# Side-chain changes in a nanobody against a bAvd-like protein

The starting design was a nanobody (VHH) modelled against a bAvd-like domain-containing protein from Anaerolineae. All structures and binding effects here are predictions, and experiments might disagree.

Target sequence, possibly a single domain: MEESPIFTKTYDLLLWLIPATMKFPKEQRFVLAKRIQDTAFDFQEALLAAGMGMERTQRLQDADVLLRKLQVYIRMSVNLKFITVRQYEHVSKMTVEIGKILGGWRKKAGV

Starting nanobody: QVQLQESGGGLVQAGGSLRLSCAASGRTSSIIATGWFRQAPGKEREFVAAINRPGSLTKYVDSVKGRFTISRDNSKNTVYLEMNSLKPEDTAVYYCGAVVFDSMNLLRPENFKYWGQGTQVTVSS

Numbering is sequential along each chain, not by an antibody scheme. The nanobody's CDR2 loop lay along the target helix carrying Glu45, Leu48 and Met52. CDR3 spanned the target's N-terminal segment, Gly51, Arg56 and Trp105. Each variant was made from the best design so far, called the parent, and all substitutions are in the nanobody.

## 1. Position 107

The p.Leu107Ile variant ranked far worse than the parent. Leu107 in CDR3 had rested against target Met52, but with isoleucine no reliable pose emerged. Both are hydrophobic and equal in size, so shape probably mattered: isoleucine branches closer to the backbone.

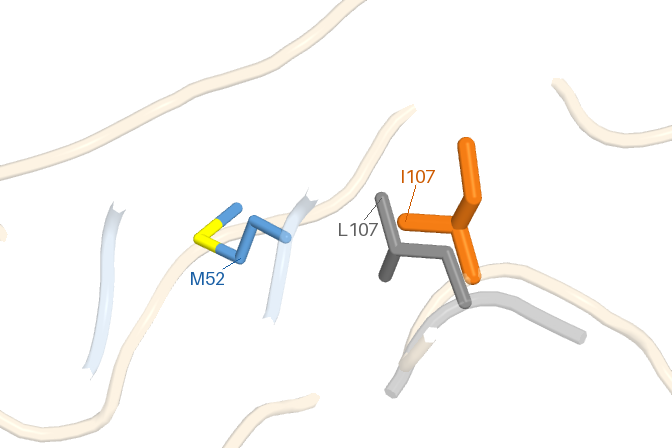
The p.Leu107Ile substitution beside target Met52, with the old side chain gray, the new one orange and target residues blue. Each close-up shows one of several predicted models, with close polar atoms joined by dashes; some don't hold up in repeat predictions, and the text doesn't count them.

## 2. Position 56

With p.Ser56Asp, predicted binding was much worse. The CDR2 serine had hydrogen-bonded to target Glu45. The variant's placement was uncertain, but replacing a donor with a carboxylate beside another carboxylate would plausibly cause repulsion.

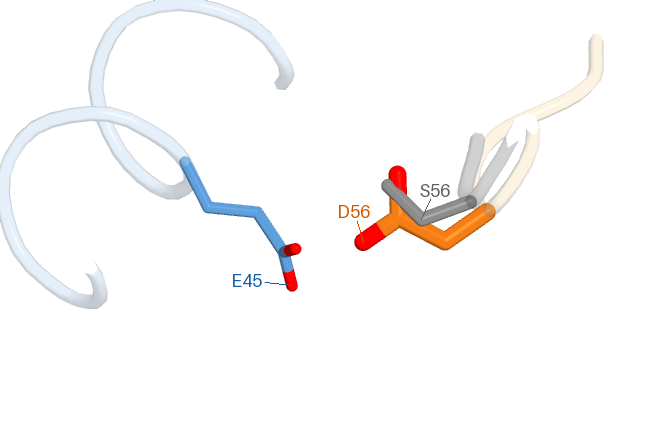
The p.Ser56Asp substitution near target Glu45, overlaid on the parent's pose.

## 3. Positions 32, 57 and 102

The combination p.Ile32Asp/p.Leu57Tyr/p.Asp102Thr ranked far worse. Ile32 in CDR1 had grazed target Phe7 and Leu48, Leu57 in CDR2 had covered target Glu45, Leu48, Ala49, Met52 and Met54, and Asp102 in CDR3 had held the target's N-terminal segment. With three changes and no dependable pose, the cause remained unclear.

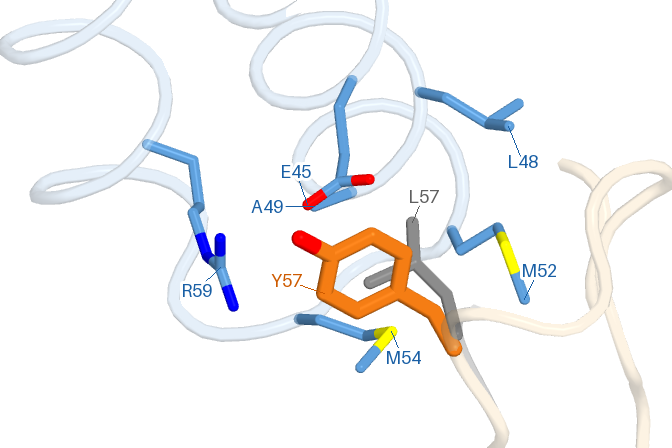
The p.Leu57Tyr substitution, overlaid on the parent's pose, near target Glu45, Leu48, Met52 and Met54.

## 4. Position 102

Alone, p.Asp102Thr was predicted to bind worse. Aspartate had hydrogen-bonded to the backbone of target Ile6, Phe7 and Thr8. The variant could not be placed confidently, but threonine presumably lost those bonds without offering enough packing in exchange.

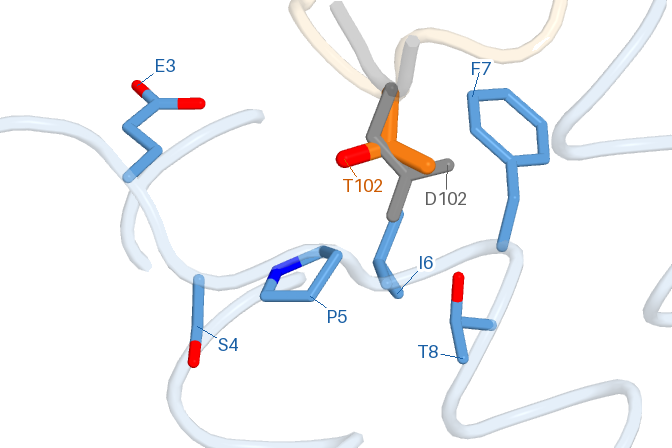
The p.Asp102Thr substitution beside target residues Glu3 to Thr8.

## 5. Position 52

The p.Asn52Ser variant ranked better and became the parent. Asparagine in CDR2 had packed against target Leu48, whereas serine only brushed that residue and target Met52. Meanwhile, nanobody Ile32 settled onto target Phe7, and nanobody Pro54 onto target Leu48. The smaller side chain may have let these nonpolar neighbours approach.

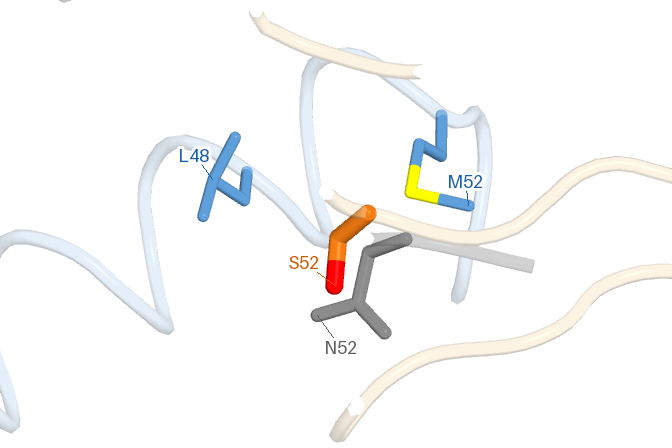
The p.Asn52Ser substitution with target Leu48 and Met52.

## 6. Position 106

Predicted binding was far worse with p.Leu106Lys. This CDR3 leucine had lain against target Phe7 and Gly51, sharing a backbone hydrogen bond with the latter. Lysine gave no trustworthy pose, and its charge was probably ill suited to that nonpolar surface.

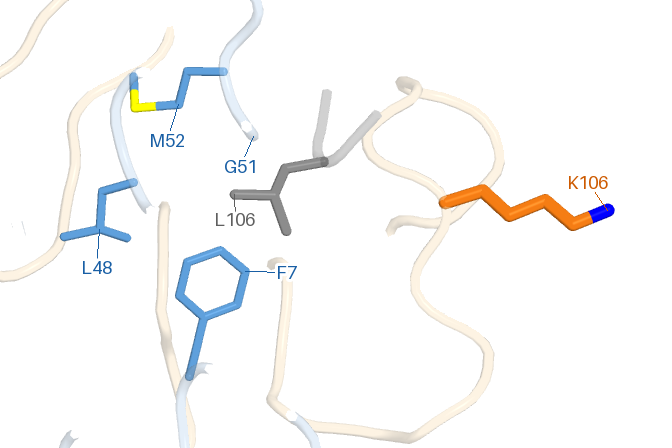
The p.Leu106Lys substitution, overlaid on the parent's pose, near target Phe7, Leu48, Gly51 and Met52.

## 7. Position 104

The p.Met104Tyr variant ranked about level with the parent and was not kept. Tyrosine preserved this CDR3 residue's backbone hydrogen bond to target Arg56 and its packing on target Trp105 and Lys108. It traded contact with target Ala109 for packing on Arg56, suggesting room for different large side chains.

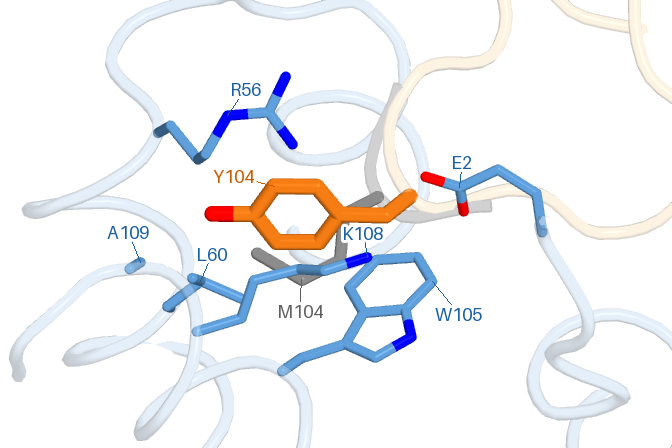
The p.Met104Tyr substitution with target Arg56, Trp105, Lys108 and Ala109.

## 8. Positions 101, 102 and 103

Together, p.Phe101Arg/p.Asp102Phe/p.Ser103Thr were predicted to bind better, and all three were carried forward. In CDR3, Arg101 formed a salt bridge with target Glu3, which phenylalanine had only skimmed. Phe102 replaced aspartate's hydrogen bonds with packing on target Ile6, Phe7, Leu47, Leu48 and Gly51, plus a backbone bond to target Ser4. Thr103 met target Met1, whereas serine had made only glancing contacts.

Nanobody Met104 also shifted from target Lys108 and Ala109 to Ala50, Arg56 and Leu60, and nanobody Leu106 left target Phe7. Charge pairing and hydrophobic burial could both have helped, but their shares cannot be separated here.

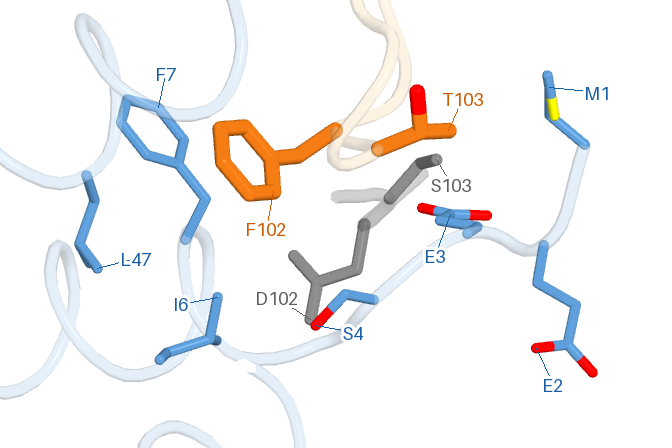
The p.Asp102Phe/p.Ser103Thr substitutions with target Met1, Ser4, Ile6, Phe7 and Leu47.

## 9. Position 57

The p.Leu57Phe variant ranked worse. Phenylalanine touched the same target residues as leucine, but nanobody Met104 slipped from target Ala50 and Leu60 back toward Lys108. The bulkier ring may have altered how the whole nanobody sat.

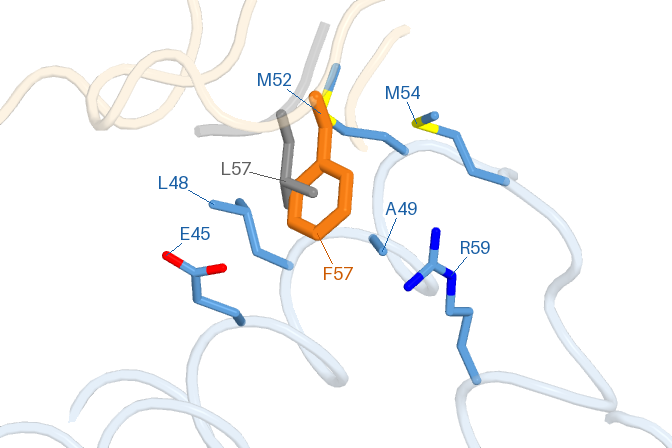
The p.Leu57Phe substitution against target Glu45, Leu48, Ala49, Met52 and Met54.

## 10. Position 102

With p.Phe102Ile, the nanobody was predicted to bind far worse. Of the ring's target partners, isoleucine kept only Phe7 and Leu48. Nanobody Ser56 lost its bond to target Glu45, and nanobody Met104 left target Ala50 and Leu60, although nanobody Lys59 gained a bond to target Gly53. Hydrophobicity apparently could not replace the ring's reach.

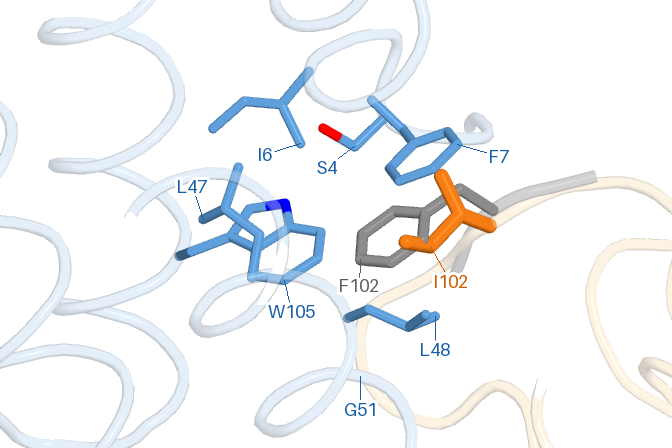
The p.Phe102Ile substitution with target Ser4, Ile6, Phe7, Leu47, Leu48 and Gly51.

## 11. Positions 54, 104 and 106

A worse ranking followed p.Pro54Ser/p.Met104Leu/p.Leu106Met. Ser54 in CDR2 lost proline's contact with target Leu48. Leu104 kept only target Arg56 and Trp105 as packing partners and lacked the backbone bond, while Met106 added contact with target Leu48. The losses seemingly outweighed that gain, though none was isolated.

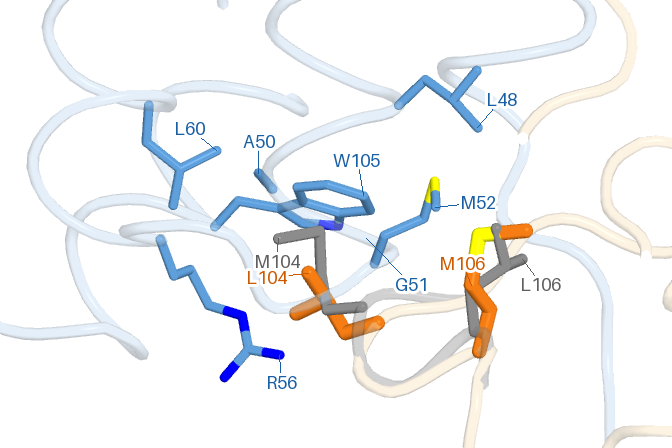
The p.Met104Leu/p.Leu106Met substitutions with target Leu48, Gly51, Arg56 and Trp105.

## 12. Positions 32, 101 and 102

The p.Ile32Glu/p.Arg101Ser/p.Phe102Tyr variant ranked far worse and had no settled pose. It put a charge where isoleucine had met target Phe7, removed the partner of target Glu3, and added a hydroxyl to a ring in hydrophobic surroundings. Any of these could have contributed.

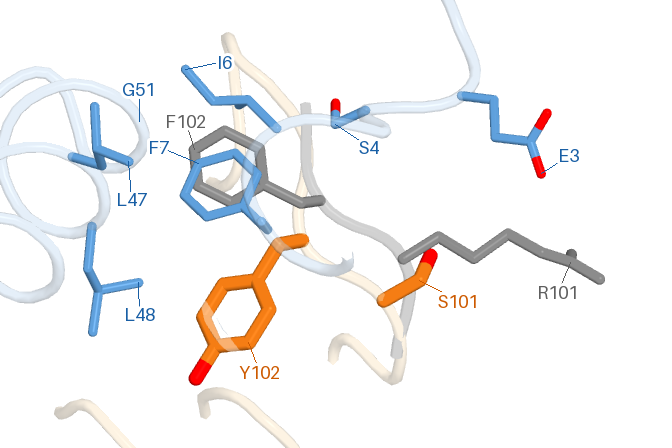
The p.Arg101Ser/p.Phe102Tyr substitutions near target Glu3, Ile6, Phe7 and Leu48.

## 13. Position 107

The p.Leu107Tyr substitution made predicted binding much worse. Tyrosine kept leucine's contact with target Met52 and reached target Gly53, but nanobody Met104 stopped packing on target Arg56. Taken with the isoleucine result, this suggests a site particular about shape.

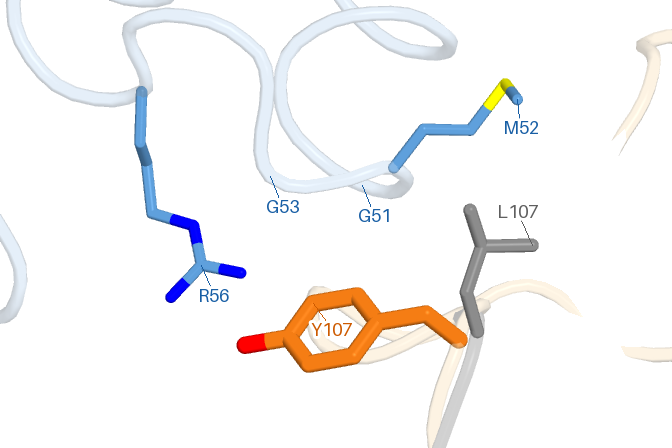
The p.Leu107Tyr substitution with target Met52, Gly53 and Arg56.

## 14. Position 106

The p.Leu106His variant ranked far worse. Histidine retained the backbone bond to target Gly51 and the packing on target Gly51 and Met52, while nanobody Met104 lost target Ala50 and Leu60. These contacts hardly explain so large a drop. As with lysine, polarity may have been the problem.

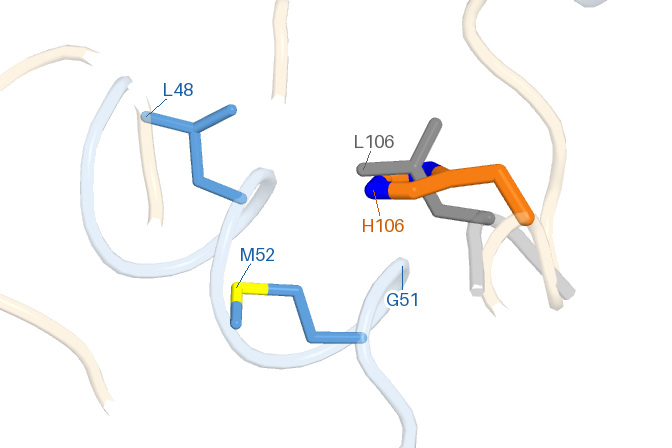
The p.Leu106His substitution with target Leu48, Gly51 and Met52.

## 15. Positions 32, 105 and 108

With p.Ile32Thr/p.Asn105Asp/p.Arg108Lys, predicted binding was far worse. In CDR3, Asp105 turned asparagine's hydrogen bond to target Arg56 into a salt bridge and touched target Met1, while neither residue at position 108 made lasting contact. Thr32 lost target Phe7, and nanobody Met104 left target Ala50 and Leu60. The salt bridge did not rescue this combination, though its own effect is unknown.

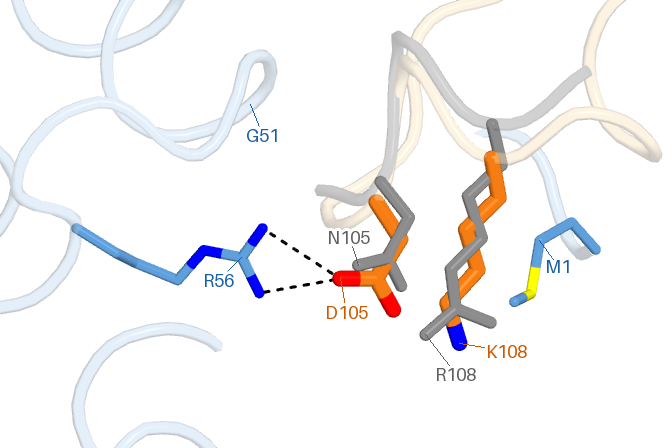
The p.Asn105Asp/p.Arg108Lys substitutions with target Met1, Gly51 and Arg56.

## 16. Positions 103, 104 and 106

The p.Thr103Ser/p.Met104Leu/p.Leu106Met variant ranked about the same as the parent, which stayed. Ser103 lost target Met1, and Met106 again reached target Leu48. This time Leu104 kept target Ala50 and the backbone bond to target Arg56, though not contact with Leu60. Variant 11 shared the last two substitutions, which suggests that losing nanobody Pro54 hurt it, although position 103 also differed.

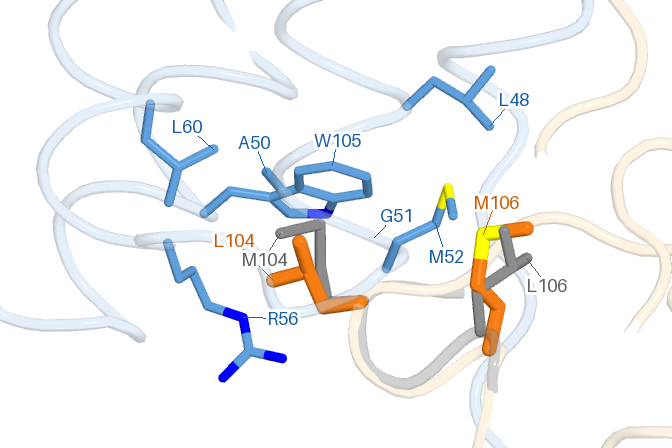
The p.Met104Leu/p.Leu106Met substitutions with target Leu48, Ala50, Arg56 and Trp105.

## The best design and what the predictions favor

Variant 8 was the best overall, carrying p.Asn52Ser/p.Phe101Arg/p.Asp102Phe/p.Ser103Thr. It ranked far better than the start, with a moderately confident predicted interface.

Final nanobody: QVQLQESGGGLVQAGGSLRLSCAASGRTSSIIATGWFRQAPGKEREFVAAISRPGSLTKYVDSVKGRFTISRDNSKNTVYLEMNSLKPEDTAVYYCGAVVRFTMNLLRPENFKYWGQGTQVTVSS

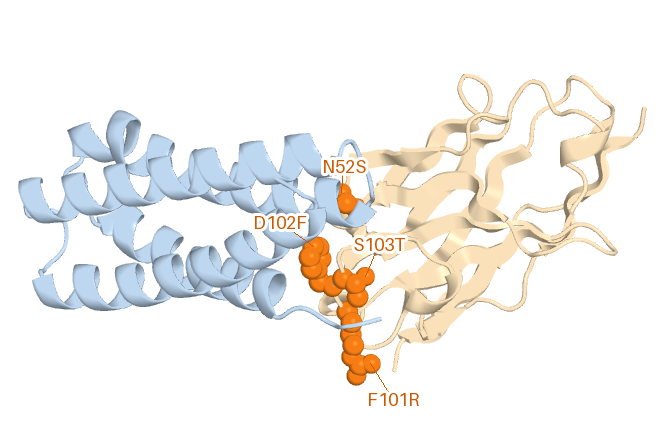
The whole final complex, with the target pale blue, the nanobody pale orange and side chains that differ from the start as orange spheres.

The predictions favor a hydrophobic centre, with nanobody Phe102 reaching target Ile6, Phe7, Leu47 and Leu48, and nanobody Leu57 and Leu107 covering target Met52. A small serine at nanobody position 52 appears to let Ile32 and Pro54 join in. Position 106 suits leucine or, in combination, methionine. Position 104 accepts several large side chains against target Trp105.

Around this centre, the best design paired nanobody Ser56 with target Glu45, nanobody Asn105 with target Arg56, and nanobody Arg101 with target Glu3, though only the serine was tested alone.

The predictions disfavor an acid facing target Glu45, polar residues at nanobody position 106, threonine or isoleucine at 102, and aromatic rings at 57 or 107. Even the modest change from leucine to isoleucine at 107 is best avoided.